Fitting a nanobody to a DnaA C-terminal domain

The site posed a problem of mixed chemistry: nonpolar and aromatic side chains lay among acidic and basic ones, across helices and loops. Covering the greasy parts risked stripping water from the charges beside them. The target was a Bacteroidota protein containing the C-terminal domain of the chromosomal replication initiator DnaA.

Target sequence: MESLNSQSKPERATISNYLTLQKNLDEVIGKIGLCRTIELVKSFIDNSSIGVNETEKFKLIATYIIAQTIRSFDLKEDDFYTSKIREYRDARMACFHLLKRYTDCSYAKIGEAFEQKKRNILYFCQKCDEMLSIPDFYPVFTSRYKRVEDQVLLFISKLP

Starting nanobody: QVQLQESGGGLVQAGGSLRLSCAASGNTSRILIMGWYRQAPGKEREFVASIIKVGYANYADSVKGRFTISRDNAKNTVYLQMNSLKPEDTAVYYCAVRKLKDTIDFDFDEYWGQGTQVTVSS

Predicted complex (target, then binder):
Amino acid sequence: MESLNSQSKPERATISNYLTLQKNLDEVIGKIGLCRTIELVKSFIDNSSIGVNETEKFKLIATYIIAQTIRSFDLKEDDFYTSKIREYRDARMACFHLLKRYTDCSYAKIGEAFEQKKRNILYFCQKCDEMLSIPDFYPVFTSRYKRVEDQVLLFISKLP
Amino acid sequence: QVQLQESGGGLVQAGGSLRLSCAASGNTSRILIMGWYRQAPGKEREFVASIIKVGYANYADSVKGRFTISRDNAKNTVYLQMNSLKPEDTAVYYCAVRKLKDTIDFDFDEYWGQGTQVTVSS
């Protein structure tokens, strides 16, 4: 089952992309000098906390995962958070698992976003892992999960 | 224990715009879902739009493309931008929030505002 890992995007920078990066760096060096360019890059690396972009990226991914899960599990949007029917509970569990797998967020951060305790997110992710480990017992869930996962991987591959 | 204050209603001509606001106060911890419902005279209250903390929004078919819901989590405030208003949008608009109980399941307490009148003249 290699499809779950096909999302990993190797750094396949084409020669064109590498040359473009090198050209841009040379231009910055020409404008502000090598030392300041190094400081700028280091500051950019250290200052990832200015990543309002990172918070917005999480919201985009979460919104997409929710939408695709509702679609793949054939659910009514109005009932997604409130229904206690098995398919709705499974769908929410799949959402949390996909969020954990495809964002760099901790269980606590995911919990904060959904007003759920860290422990609850962990429980949902562990339960999902159990079900996916025995797909013959959970063929419908596994099929629906994989359908969402394929869409999530495609979506993430298109993000900047 | 959650109080909701709606504002922004009023009278507007068809084709016009209004923006509704609803601020939640009191014990506002664990509010996951904020939304808008409306009730026209002689009709049942109907869903308009809802939004969860991460920004996923859901709309009734009758308002898709015309209405936009948003929320400011720091202010516990939900907004409804209503564009291209039609006389059939005339209703009392209610703010509603769903607050998660202290349980592992998705179990909610619901809180409702008193409503704000929106009237769209033809």

Binding was never measured; every structure and outcome here was computed. Residues are numbered sequentially along each chain, not by an antibody scheme. Every swap was made in the binder and judged against the baseline, the best design up to that point.

In trial 1, the binder bearing p.Val54Ile was predicted to outperform the baseline. In CDR2, Val54 had rested against target Ala62 and Ala113, and isoleucine kept both while reaching Phe114. The extra carbon probably filled this nonpolar patch more fully. The variant became the baseline.

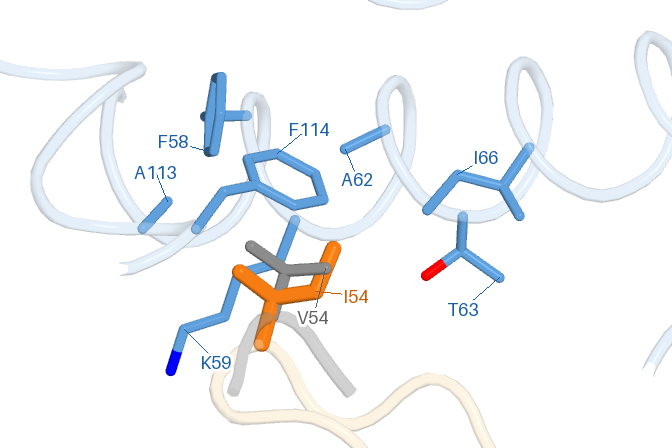
The p.Val54Ile swap near target Ala62, Ala113 and Phe114, with the old side chain gray, the new one orange and target residues blue. Throughout, dashed lines are the polar contacts of just the one model drawn; a bond that most other predictions lack is treated as absent in the text.

Trial 2 applied p.Ile104Pro, and predicted binding went down. This CDR3 position traded target Tyr123 for Asn120 and Phe124. Binder Arg30 and Asp102 gained contacts, but Ile52 left target Phe114 and Phe108 left target Tyr81. Those losses may have outweighed the gains, and the swap was dropped.

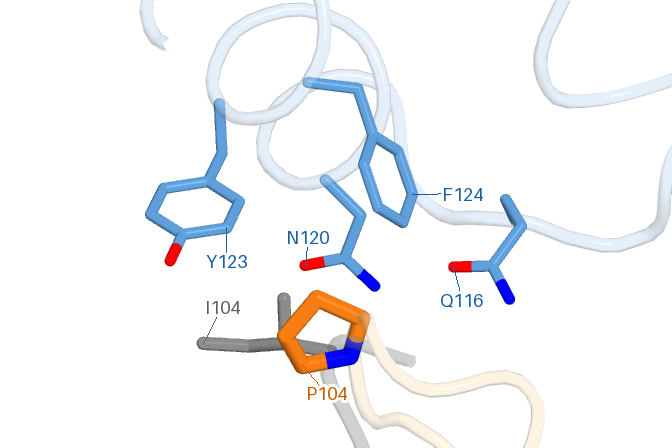
The p.Ile104Pro swap near target Asn120, Tyr123 and Phe124.

For trial 3, with p.Ile52Val, p.Asp102Asn and p.Asp105Tyr, the computed verdict was much worse binding. No reliable complex emerged. Binder Ile52 had lain against target Tyr81 and Phe114, Asp102 had paired with Lys117, and Asp105 had only grazed the surface. Lost bulk or lost charge could have mattered, but no swap could be singled out.

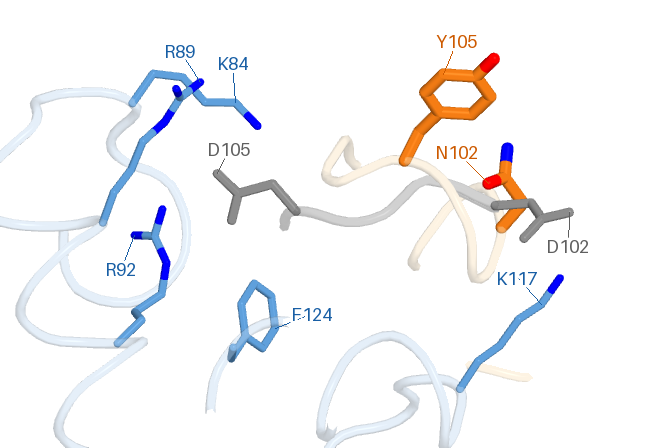
The p.Asp105Tyr and p.Asp102Asn swaps, laid onto the baseline pose, near target Arg89, Lys117 and Phe124.

In trial 4, the binder bearing p.Lys53Arg, p.Ile54Thr and p.Ile104Pro fell far below the baseline in prediction and could not be placed with confidence. Binder Lys53 had hydrogen-bonded to the target's Glu112 backbone and paired with Glu115. Arginine kept the charge but changed its shape, threonine brought a hydroxyl to a nonpolar patch, and the proline had already fared poorly alone.

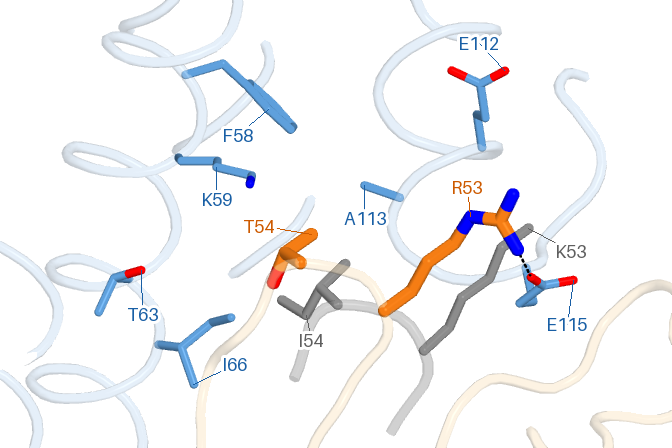
The p.Ile54Thr and p.Lys53Arg swaps near target Glu112, Ala113 and Glu115.

Trial 5 applied p.Leu100Ala, p.Ile104Pro and p.Phe106Tyr in CDR3, and predicted binding went up. Ala100 still touched target Glu115, and Pro104 formed a backbone hydrogen bond with target Asn120. Tyr106 gave up target Phe96 but met Tyr81 and Phe124, hydrogen-bonding to Arg92 and the Tyr81 backbone. Binder Tyr37 and Arg98 also gained hydrogen bonds to target Asp78. The new polar contacts may have offset packing lost elsewhere, though credit belonged to the set. All three swaps entered the baseline.

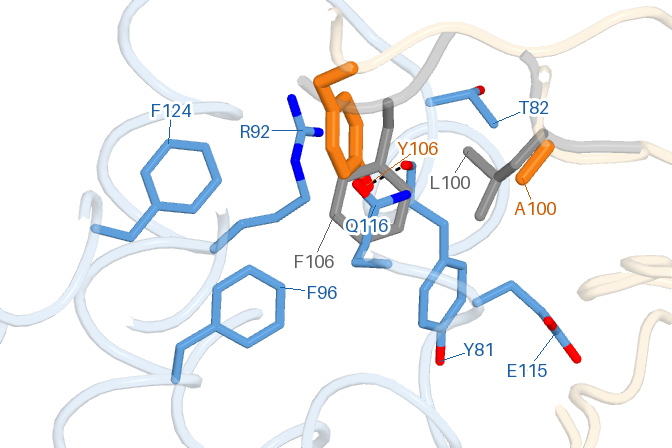
The p.Phe106Tyr and p.Leu100Ala swaps near target Tyr81, Arg92 and Glu115.

For trial 6, with p.Tyr56Lys, p.Pro104Ile and p.Tyr106Phe, the computed verdict was improved binding. In CDR2, Lys56 kept tyrosine's contacts with target Thr63, Ile66 and Ala67, and replaced its hydrogen bond to Glu77 with a salt bridge. Lysine plausibly suited this spot because it is a hydrocarbon chain ending in a charge. The other swaps restored the original residues, giving up their hydrogen bonds while Phe106 regained target Phe96. Binder Arg30 gained a salt bridge to target Glu115. The set was carried forward, with no single swap isolated.

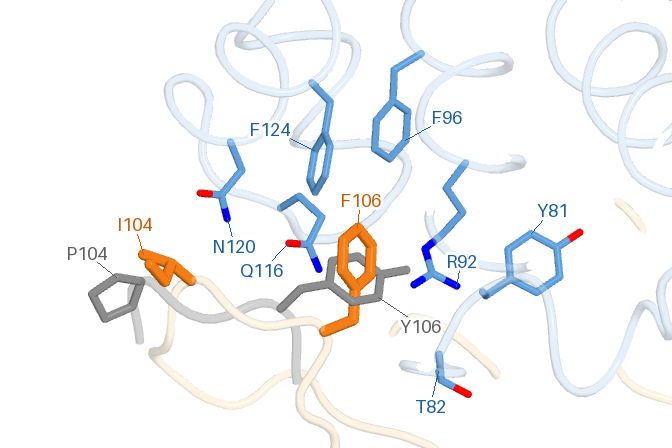
The p.Tyr106Phe and p.Pro104Ile swaps near target Arg92, Phe96 and Asn120.

In trial 7, the binder bearing p.Ile54Arg was predicted to underperform the baseline badly, and its placement was uncertain. The patch at target Ala62 and Ala113, which had accepted valine and isoleucine, presumably could not accommodate a long, charged side chain.

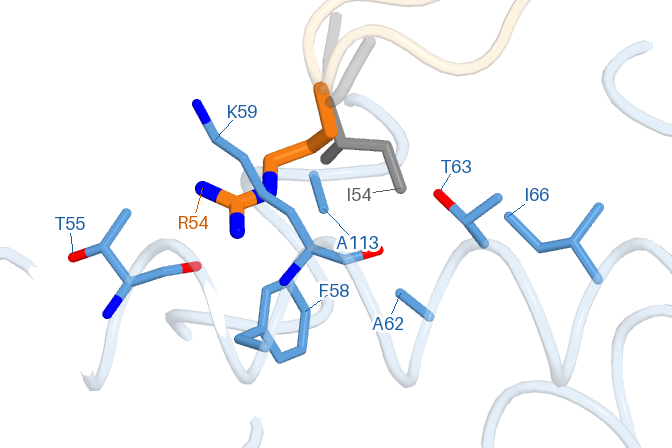
The p.Ile54Arg swap, laid onto the baseline pose, near target Lys59, Ala62 and Ala113.

Trial 8 applied p.Arg30Ile, p.Ile33Val and p.Ser50Thr, and predicted binding dropped sharply, leaving no trustworthy pose. In CDR1, Arg30 had engaged both the backbone and the carboxylate of target Glu115, which isoleucine's side chain could not do. Binder Ile33 had touched target Tyr81, while Ser50 had merely brushed Asp78. This trial could not separate their effects.

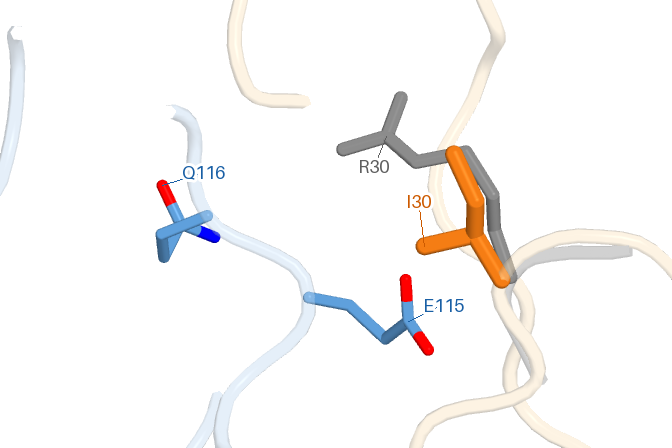
The p.Arg30Ile swap, laid onto the baseline pose, near target Glu115 and Gln116.

For trial 9, with p.Phe108Asn, the computed verdict was much weaker binding, without a dependable pose. In CDR3, Phe108 had leaned on target Thr82. That modest contact hardly explained so large a loss, so the ring may also have supported its own loop.

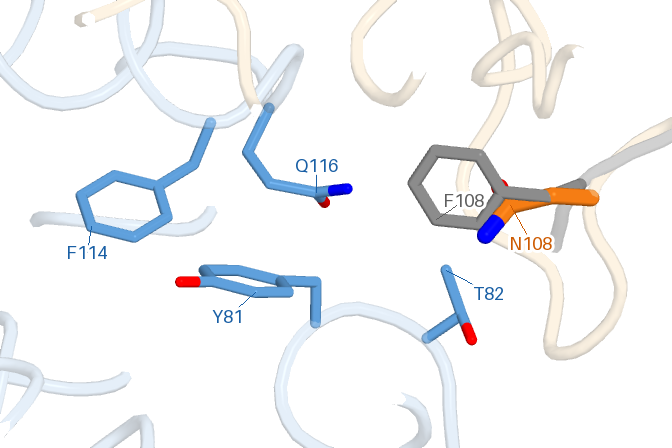
The p.Phe108Asn swap, laid onto the baseline pose, near target Tyr81 and Thr82.

In trial 10, the binder bearing p.Leu32Phe, p.Lys56Phe and p.Asn58Lys was predicted to trail the baseline by a wide margin. Phe32 added contact with target Tyr81, and Lys58 bonded to the target's Glu77 and Asp78 backbones and paired with Asp78. However, Phe56 lost the salt bridge to target Glu77, and binder Arg98 lost hydrogen bonds to target Asp78 and Thr82. The new contacts apparently did not repay these losses.

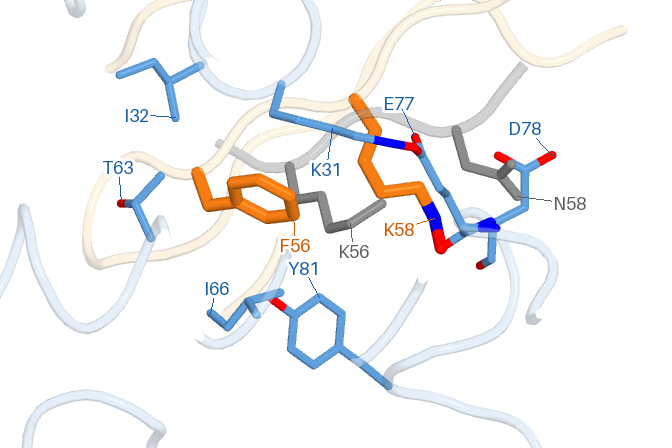
The p.Lys56Phe and p.Asn58Lys swaps near target Ile66, Glu77 and Asp78.

Trial 11 applied p.Leu32Ile, p.Lys53Ile and p.Asn58Pro, and predicted binding fell steeply, with no clear docking arrangement. Binder Leu32 had rested on target Phe114 and Glu115, and Asn58 on Glu77. Losing the Lys53 amine, which served target Glu112 and Glu115, was one possible cause, and proline's constraint on CDR2 was another.

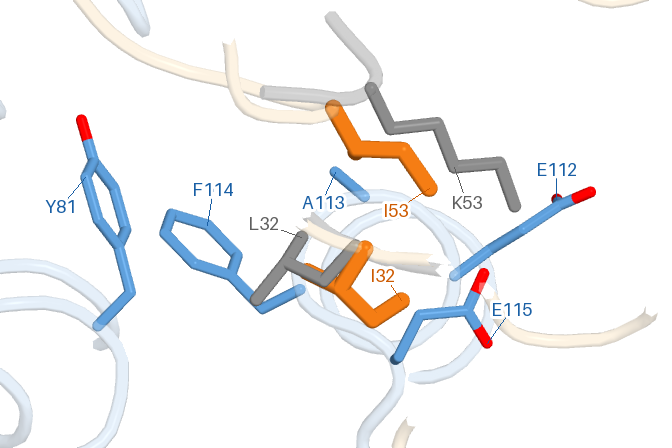
The p.Leu32Ile and p.Lys53Ile swaps, laid onto the baseline pose, near target Glu112, Phe114 and Glu115.

For trial 12, with p.Phe108Pro, the computed verdict was far poorer binding. Proline still touched target Thr82, but binder Arg30 lost its salt bridge to target Glu115. Taken with the asparagine result, this suggested that the large ring mattered beyond its direct contact.

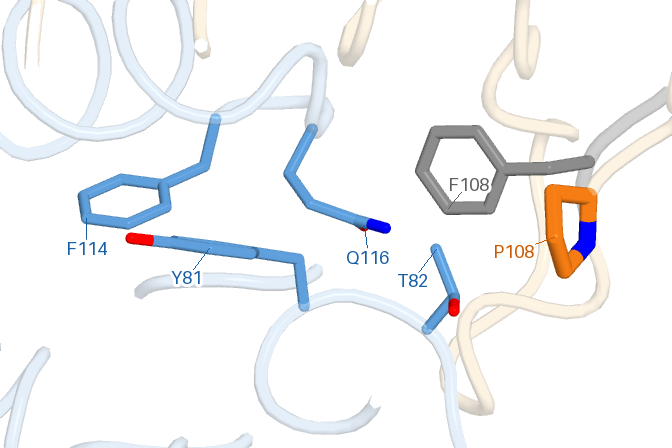
The p.Phe108Pro swap near target Tyr81 and Thr82.

In trial 13, the binder bearing p.Asp107Ser was predicted to do much worse than the baseline, and its position was unresolved. In CDR3, Asp107 had formed a salt bridge with target Lys84. Short, neutral serine could not replace that pairing, which probably helped anchor the loop.

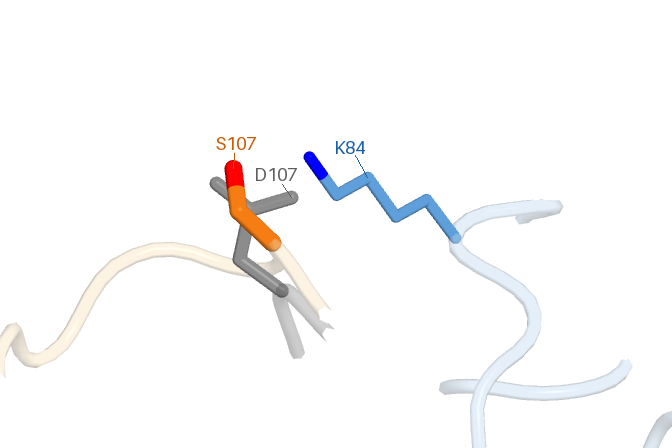
The p.Asp107Ser swap, laid onto the baseline pose, near target Lys84.

Trial 14 applied p.Leu32Arg, p.Ala57Tyr and p.Ile104Leu, and predicted binding went far down, with no credible complex. Binder Ala57 and Ile104 had scarcely met the target, whereas Leu32 had lain against its Phe114 and Glu115. A charge beside that ring or added bulk at position 57 could have been responsible.

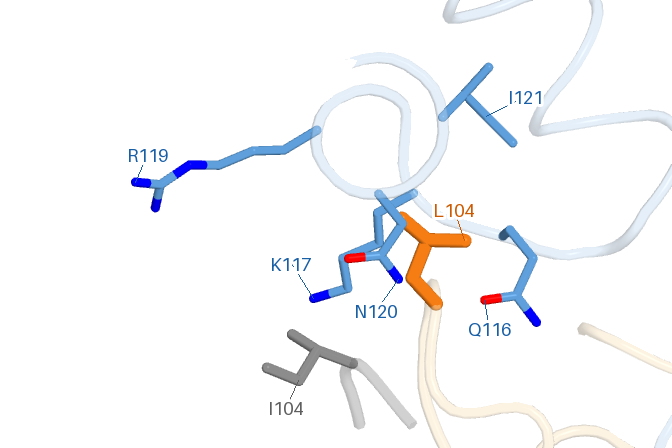
The p.Ile104Leu swap, laid onto the baseline pose, near target Gln116 and Asn120.

For trial 15, with p.Ile52Met, the computed verdict was greatly worsened binding. In CDR2, methionine kept isoleucine's contact with target Tyr81 and added Ile66 and Phe114. The contacts did not explain the result, a reminder that touching more need not mean fitting better.

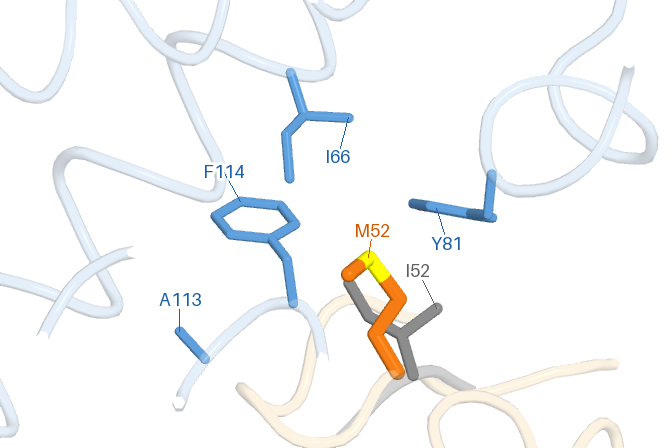
The p.Ile52Met swap near target Ile66, Tyr81 and Phe114.

In trial 16, the binder bearing p.Arg30Ile alone was predicted to lag far behind the baseline, and no pose was convincing. This isolated a swap from trial 8 and showed that it sufficed for a large loss, probably by removing the polar bonds to target Glu115.

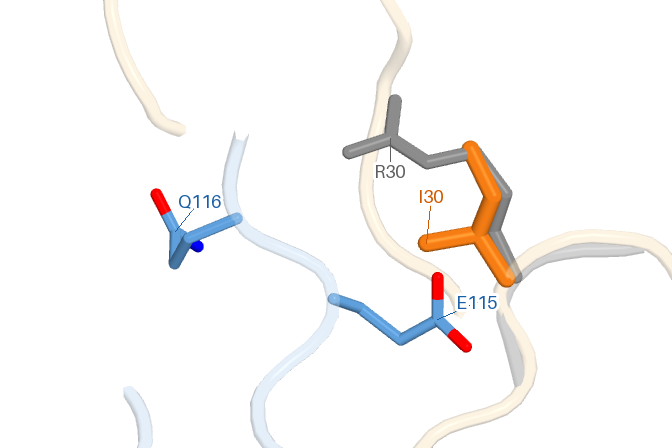
The lone p.Arg30Ile swap, laid onto the baseline pose, near target Glu115 and Gln116.

Trial 17 applied p.Arg30Phe, and predicted binding declined heavily. The ring still lay against target Glu115 but offered neither hydrogen bond nor salt bridge, and framework Phe47 of the binder lost contact with target Asp78. As with isoleucine, nonpolar bulk seemed a poor substitute for arginine.

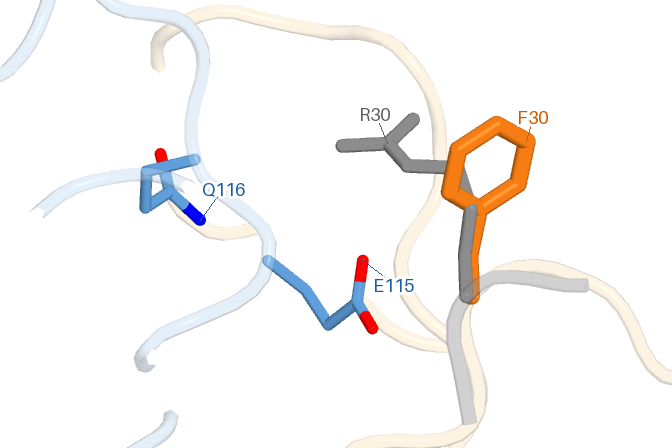
The p.Arg30Phe swap near target Glu115 and Gln116.

The best design was therefore that of trial 6, differing from the start by p.Val54Ile, p.Tyr56Lys and p.Leu100Ala. It was predicted to bind far better than the starting nanobody, with a confidently modelled interface.

Final sequence: QVQLQESGGGLVQAGGSLRLSCAASGNTSRILIMGWYRQAPGKEREFVASIIKIGKANYADSVKGRFTISRDNAKNTVYLQMNSLKPEDTAVYYCAVRKAKDTIDFDFDEYWGQGTQVTVSS

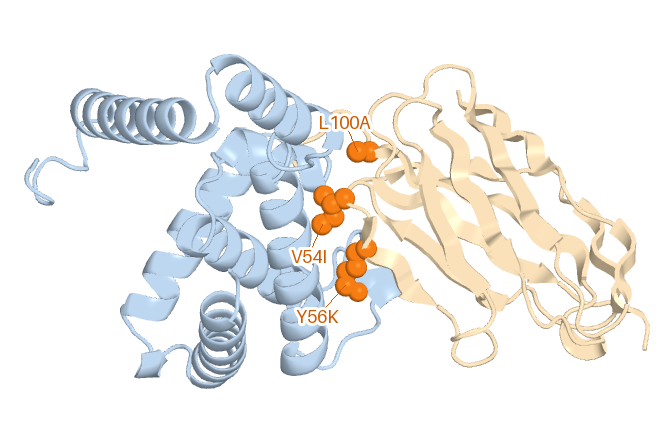
The final complex, with the target pale blue, the binder pale orange and side chains that differ from the start as orange spheres.

The predictions favored a binder that answered the target's charges. Binder Arg30 and Lys53 met target Glu115, Lys56 met Glu77, and Arg98 met Asp78, while binder Asp102 and Asp107 met target Lys117 and Lys84. Of these, only Arg30 and Asp107 were tested alone. Between the charges, the models favored compact nonpolar side chains: binder Ile54 against target Ala62 and Ala113, Ile33 and Ile52 against Tyr81, and Leu32 against Phe114. Aromatic rings completed the interface, with phenylalanine or tyrosine at binder position 106 beside target Arg92, and Phe108 beside target Thr82.

The predictions argued against removing the charge at binder positions 30 or 107, placing arginine at 54, lengthening Ile52 to methionine, or giving up the aromatic ring at 108.